Student: The target is an RNA polymerase sigma-70 region 2 domain-containing protein: MAHHVKNKDLREEIIICKEQDKLTDKALDMFMVMAEKFSNKLTYVYPEDKEDCISFAVMDCYQYWRGYDPEKSQNAFAYYTQIIKNGFAKGWRRLYGNMPKSSKISISQHSIYNL

The starting design is a 94-residue minibinder: MENAMQQLRRTVFEHRDEVVNLVSKALKEGREMTGGGIIEYSSENFLVVLAKVNRLLMVQVSYGNPKGFIDKDLDAVEEKFEEWLKSVEEEYSQ

Predicted starting complex, target first:
Amino acid sequence: MAHHVKNKDLREEIIICKEQDKLTDKALDMFMVMAEKFSNKLTYVYPEDKEDCISFAVMDCYQYWRGYDPEKSQNAFAYYTQIIKNGFAKGWRRLYGNMPKSSKISISQHSIYNL
Amino acid sequence: MENAMQQLRRTVFEHRDEVVNLVSKALKEGREMTGGGIIEYSSENFLVVLAKVNRLLMVQVSYGNPKGFIDKDLDAVEEKFEEWLKSVEEEYSQ
């Protein structure tokens, strides 16, 4: 079953991660759930392209999770959603930026840029 | 960034033993751990991260673009990595 990540739960978990200076399994799972849900908004040429984009977004969260400051903003969900969006945009450019234009035509109708 | 995946594949080919060692260590530790864990190993050319709960293995050249492997269990993840590695070796063995 797909899980829904609530802002309160995410914010509280990131506070725990910051206290111990290490990302928890639960936080990473929340990033995975958010990335997987985001991935379903897009259409991909190959099934492995979806996995690559999710991995790109999750790696960005893994590397930059400390950038959210719970003292300055209550909206952790928006912060990590933006990292995920940026990761998918980068993934798209990596995967399809070198493709011939004929291959890109069907993708552009469902592209990441509509987000 | 147009060659990011090609750069990763070339670096993996040139430093095969290095990346295999990191992935092997991560998978071994993942199999031996009770419960979950996020396992990270790095070397001169690579960062390898295994998120055990999610069955996600990520292989990256420094801070470049990762290649990820997700499957039903760690054995299937390892098989995906090995199949990918073979494709890299076939591409550059000329």

Where do they meet?

Tutor: Binder strands and loops cover a mostly helical target surface, where nonpolar L28, M32, F56 and M59 lie among Y62 and charged D25, D52 and R94. All structures and binding effects here are computed, not measured. Each variant is compared with the template, the best design so far.

Student: Binder A51 rests against target L28, and binder K80 pairs with target E51. Sort A51V/K80E: stronger, weaker or unchanged?

Tutor: Predicted much weaker, with no reliable pose. Valine may crowd the site, or glutamate may repel target E51.

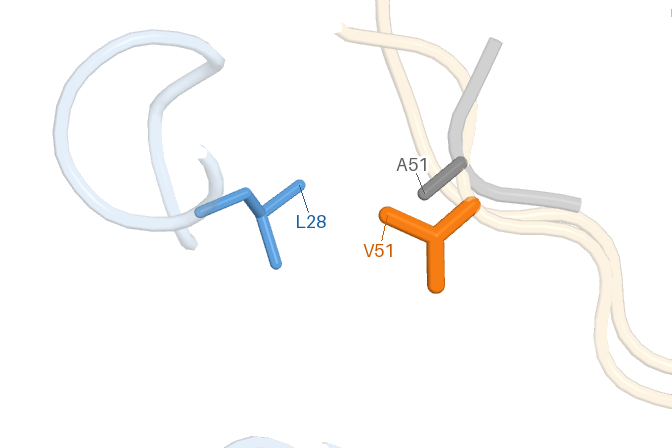
A51V beside target L28, with old side chains gray, new ones orange and target residues blue. These views use one predicted model apiece and draw its polar contacts as dashes; the text counts only contacts that most of the models share.

Student: Binder K67 forms a salt bridge with target D52. Is K67I expected to keep, gain or lose binding?

Tutor: Likely to lose a great deal, and its placement becomes uncertain. Isoleucine cannot balance the aspartate's charge, which suggests the pairing matters.

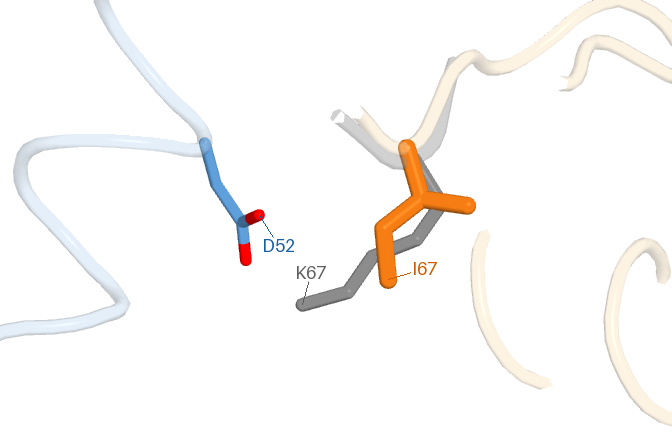
K67I overlaid on the template's pose, near target D52.

Student: Binder M1 and E2 lack steady contacts, while G68 grazes target D52 and S55. True or false: M1D/E2T/G68Q strengthens binding.

Tutor: False; predicted binding falls sharply, without a dependable pose. Glutamine may be too bulky, but it is not isolated here.

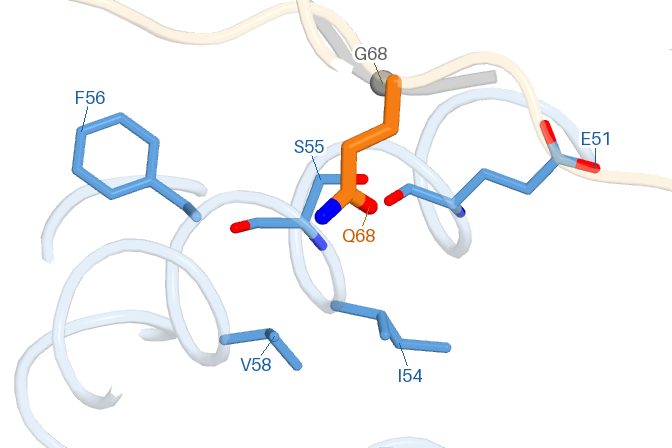
G68Q overlaid on the template's pose, near target S55, F56 and V58.

Student: How would you sort G68S alone, at that same lightly touching glycine?

Tutor: Predicted much weaker, again with uncertain placement. The contacts do not explain why so small an addition costs this template so much.

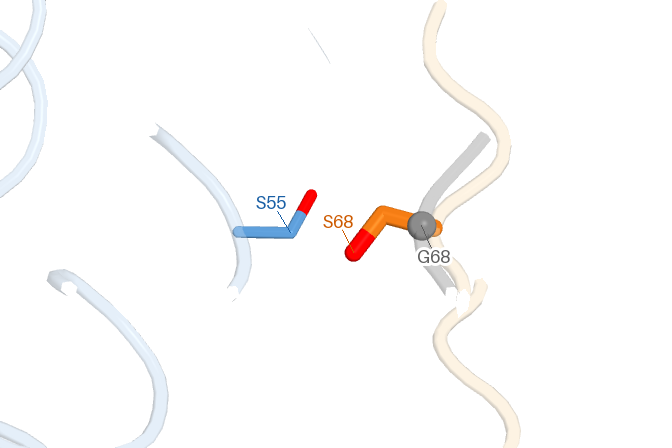
G68S overlaid on the template's pose, near target S55.

Student: Binder E2 has no steady partner, M5 brushes target R94, and Q60 lies against target M59. What is expected of E2Q/M5D/Q60E?

Tutor: Likely a large loss, with no settled pose. Two new acids facing a partly acidic, partly greasy surface could be responsible.

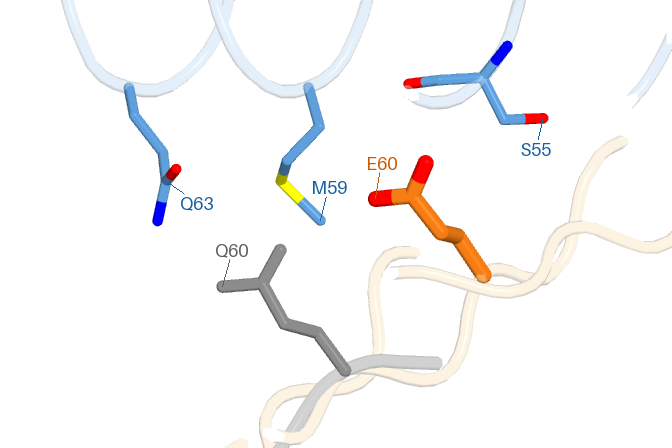
Q60E overlaid on the template's pose, near target M59 and Q63.

Student: Binder M58, on the third strand, presses against target M59. True or false: M58K strengthens binding.

Tutor: False; modelled binding is far weaker and no pose is convincing. Burying a charge in this nonpolar patch is probably costly.

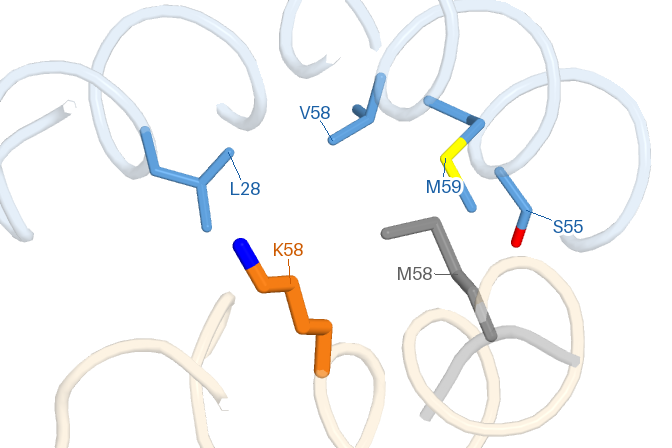
M58K overlaid on the template's pose, near target L28, V58 and M59.

Student: Binder loop residue I38 nestles among target L23, L28 and Y62. Where does I38Y fall?

Tutor: Predicted much weaker, with no trustworthy placement. A rigid aromatic ring may not fit where compact, branched isoleucine does.

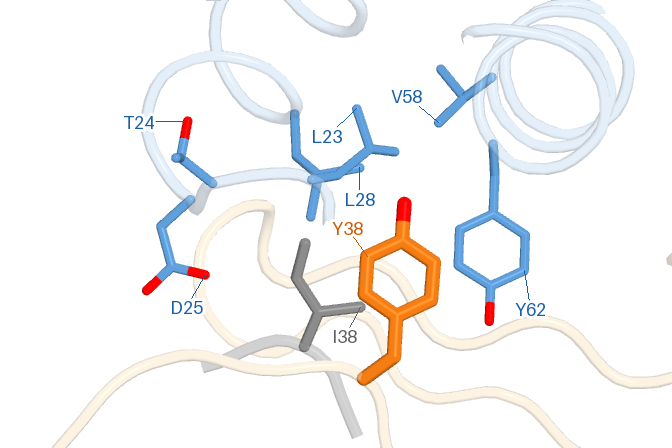
I38Y among target L23, L28 and Y62.

Student: Binder A4 touches target R94, and binder G36 skims target D25. Should A4K/G36D keep, gain or lose binding?

Tutor: It is expected to lose heavily, and the pose is unresolved. Each substitution puts like charges together, so either could repel.

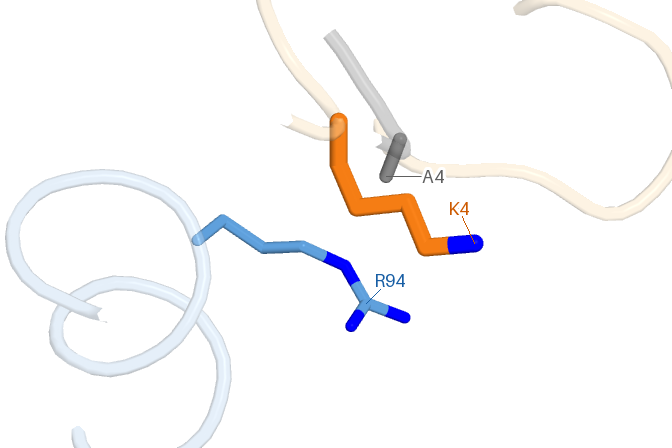
A4K beside target R94.

Student: Binder I70, on the fourth strand, contacts target E51; binder A76 has no steady contact. True or false: I70R/A76K strengthens binding.

Tutor: True, predicted binding improves, and this becomes the template. R70 lies along target M32 and forms salt bridges with target E36 and E51, while binder K80 loses its bridge. Arginine's long stem and charged tip plausibly suit this mixed surface, though K76, still without a partner, could contribute indirectly.

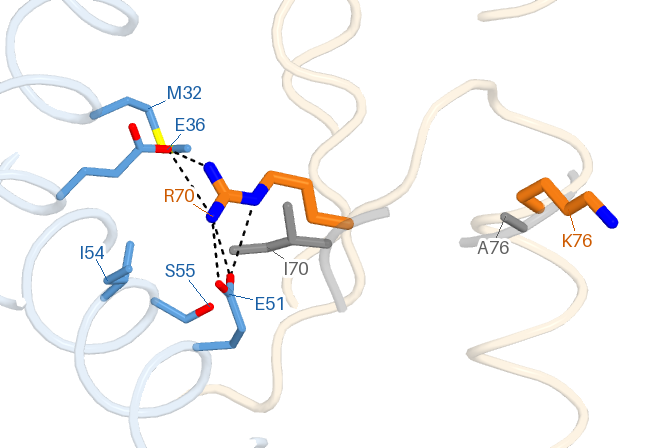
I70R/A76K with target M32, E36 and E51.

Student: Binder Q60 still rests on target M59. Sort Q60E by itself.

Tutor: Predicted much weaker. E60 keeps that contact and hydrogen-bonds to target Q63, but binder N65 leaves target F56. The bond may not repay the cost of partly burying a charge.

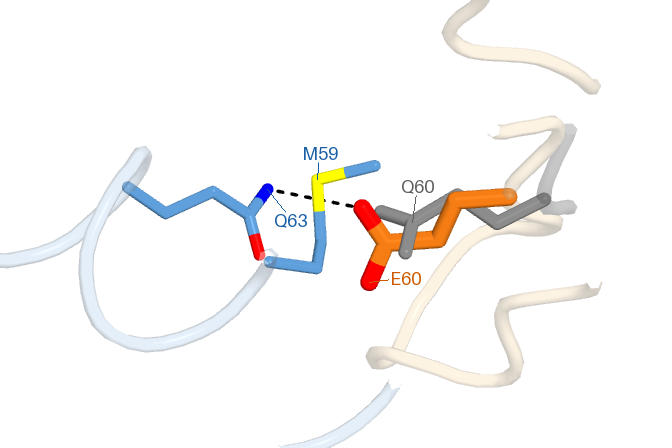
Q60E with target M59 and Q63.

Student: Binder E40 hydrogen-bonds to target Y62, Q60 meets target M59, and R70 reaches target M32, E36 and E51. What is expected of E40Y/Q60Y/R70S?

Tutor: Likely a severe loss, with no credible pose. Three contact residues change together; giving up arginine's salt bridges is one possible cause.

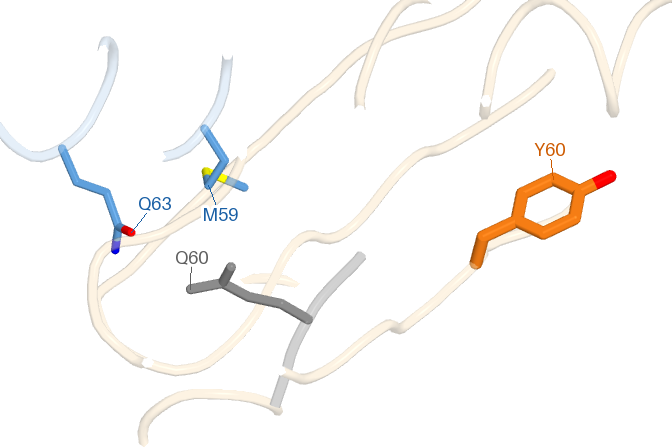
Q60Y overlaid on the template's pose, near target M59 and Q63.

Student: Binder G37's backbone bonds to target D25, I38 meets target L23, L28 and Y62, and G68 grazes target S55. True or false: G37N/I38M/G68Q strengthens binding.

Tutor: False; computed binding weakens, and the binder sits differently. On the target, N37 loses D25, M38 loses L23, and Q68 reaches Q63 and the M59 backbone. Those gains may not offset the loop's loosened grip.

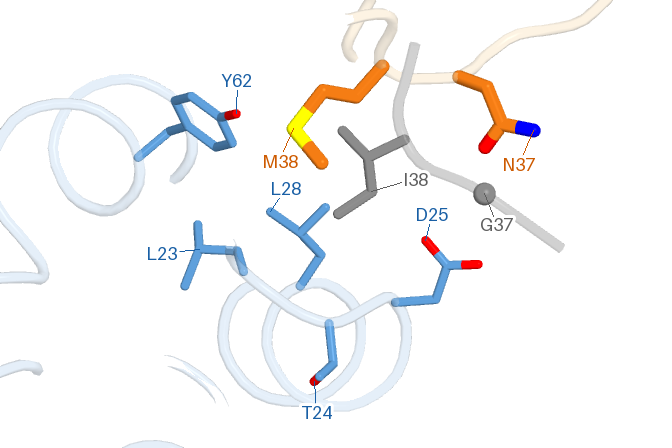
G37N and I38M near target L23, D25, L28 and Y62.

Student: Binder N3 brushes target R94, A4 lies against it, and Q60 touches target M59. Sort N3R/A4F/Q60L.

Tutor: Predicted weaker. F4 and L60 keep their partners, R3 has none, and binder G64 gains a backbone bond to target R94. However, binder L47 and V49 leave target M59, and binder N65 leaves target F56, so the added bulk may disturb the fit.

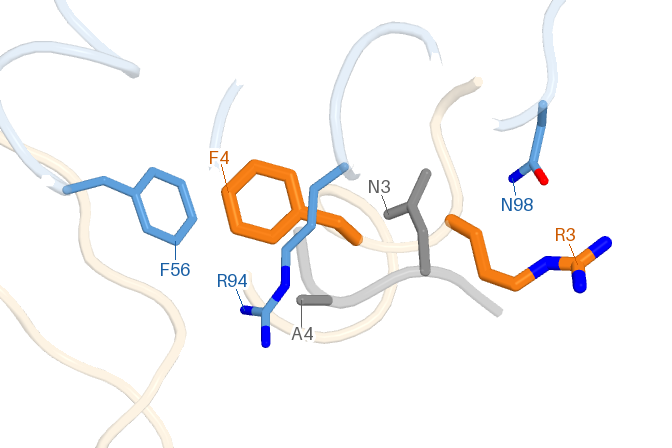
N3R and A4F near target F56, R94 and N98.

Student: Binder M5 now contacts target D52 and F56, and binder L56 contacts target M32. Should M5K/L56H keep, gain or lose binding?

Tutor: It is likely to lose a lot. K5 trades its partners for target L95 and a salt bridge with target D49; H56 keeps target M32 and hydrogen-bonds to target S55. These polar contacts seem poor replacements for nonpolar packing.

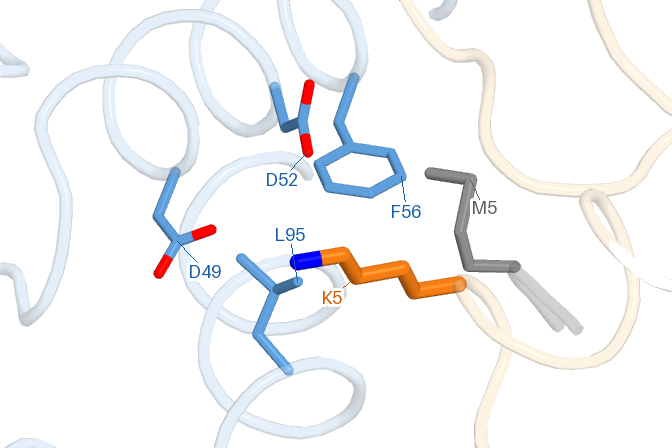
M5K with target D49, D52, F56 and L95.

Student: Binder L47, on the second strand, leans on target M59. True or false: L47I strengthens binding.

Tutor: False; predicted binding weakens. I47 only skims target M59, and binder A51 loses target L28. Branching nearer the backbone may shift the strand in this template.

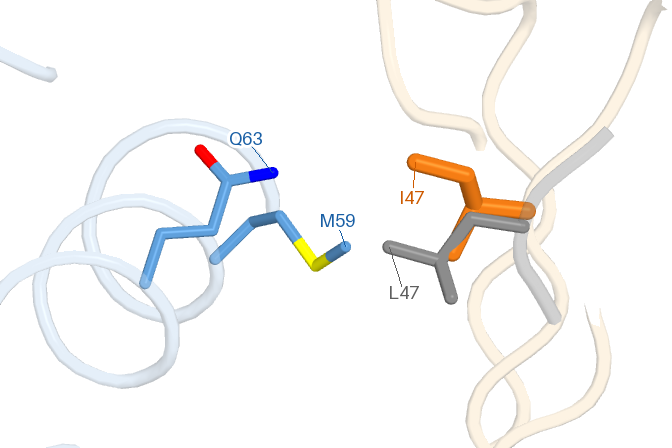
L47I near target M59 and Q63.

Student: Back in the template, binder A51 touches target L28. Sort A51S.

Tutor: Predicted much stronger, so it becomes the template. S51 hydrogen-bonds to target D25, and binder I38 adds target T24, D25 and a backbone bond to target K22. Binder L47 and V49 loosen from target M59, and binder N54 loses its bond to target D29. A small hydroxyl, which valine lacks, probably anchors this edge.

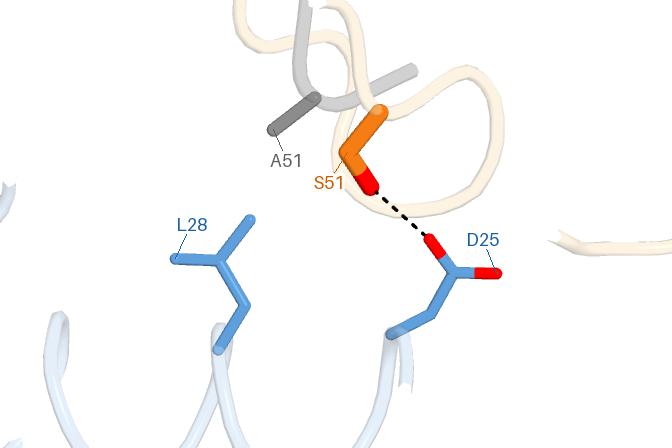
A51S with target D25 and L28.

Student: Binder Q60 remains against target M59. What is expected of Q60E on this template?

Tutor: Likely to lose binding. E60 again keeps target M59 and bonds to target Q63, while binder I38 loses target T24. Neutral glutamine seems preferable in both settings.

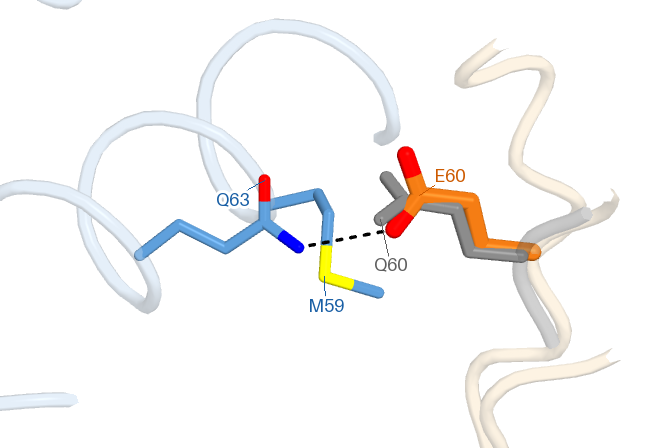
Q60E beside target M59 and Q63.

Student: Binder L47 now skims target M59 and Q63, V61 has no steady contact, and G68's backbone bonds to target S55. True or false: L47I/V61D/G68S strengthens binding.

Tutor: True, predicted binding improves, and all three are kept. S68 hydrogen-bonds to target S55, I47 still touches lightly, and D61 has no partner. Binder A4 gains target F56, binder L56 gains target L28, and binder Y63's backbone bonds to target R94. L47I and G68S each hurt earlier templates alone, so context apparently matters, and no single substitution earns the credit.

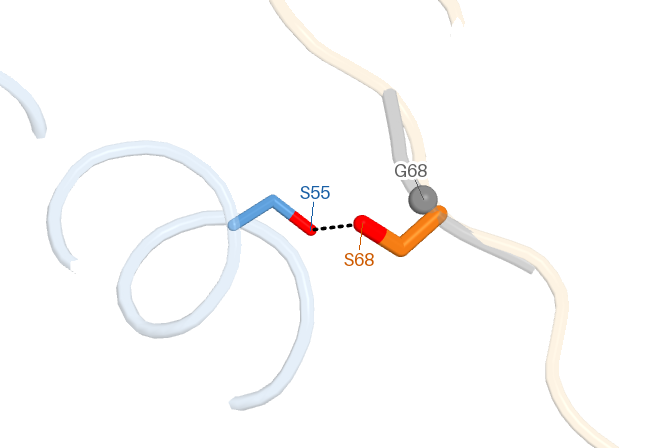
G68S beside target S55.

Student: Which design is best overall?

Tutor: That one, carrying L47I/A51S/V61D/G68S/I70R/A76K. It is predicted to bind far better than the start, with a confidently modelled interface: MENAMQQLRRTVFEHRDEVVNLVSKALKEGREMTGGGIIEYSSENFIVVLSKVNRLLMVQDSYGNPKSFRDKDLDKVEEKFEEWLKSVEEEYSQ

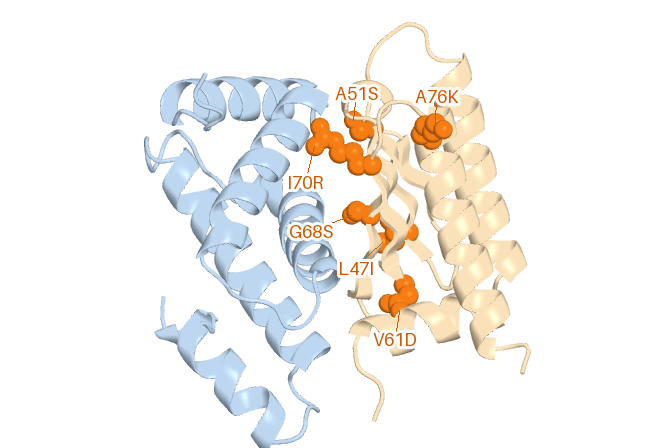
The whole final complex, target pale blue and binder pale orange, with side chains that differ from the start as orange spheres.

Student: What does this target want from a binder?

Tutor: The predictions favor a nonpolar center: binder I38 against target L23, L28 and Y62, binder L56 against target L28 and M32, and binder M58 and P66 against target M59, with neutral Q60 alongside.

Around it, they favor well-placed polar partners. Binder S51 and the G37 backbone bond to target D25, binder E40 to target Y62, and, in the final setting, binder S68 to target S55. Positive binder K67 meets target D52, while binder R70 ends up paired with target D29. Small binder A4 and the backbone at 63 and 64 hold target R94.

They disfavor a charge at binder 58, an acid at 60, an aromatic ring at 38 and loss of the lysine at 67. An extra hydrogen bond alone does not ensure a predicted gain, and a substitution's effect can depend on the rest of the binder.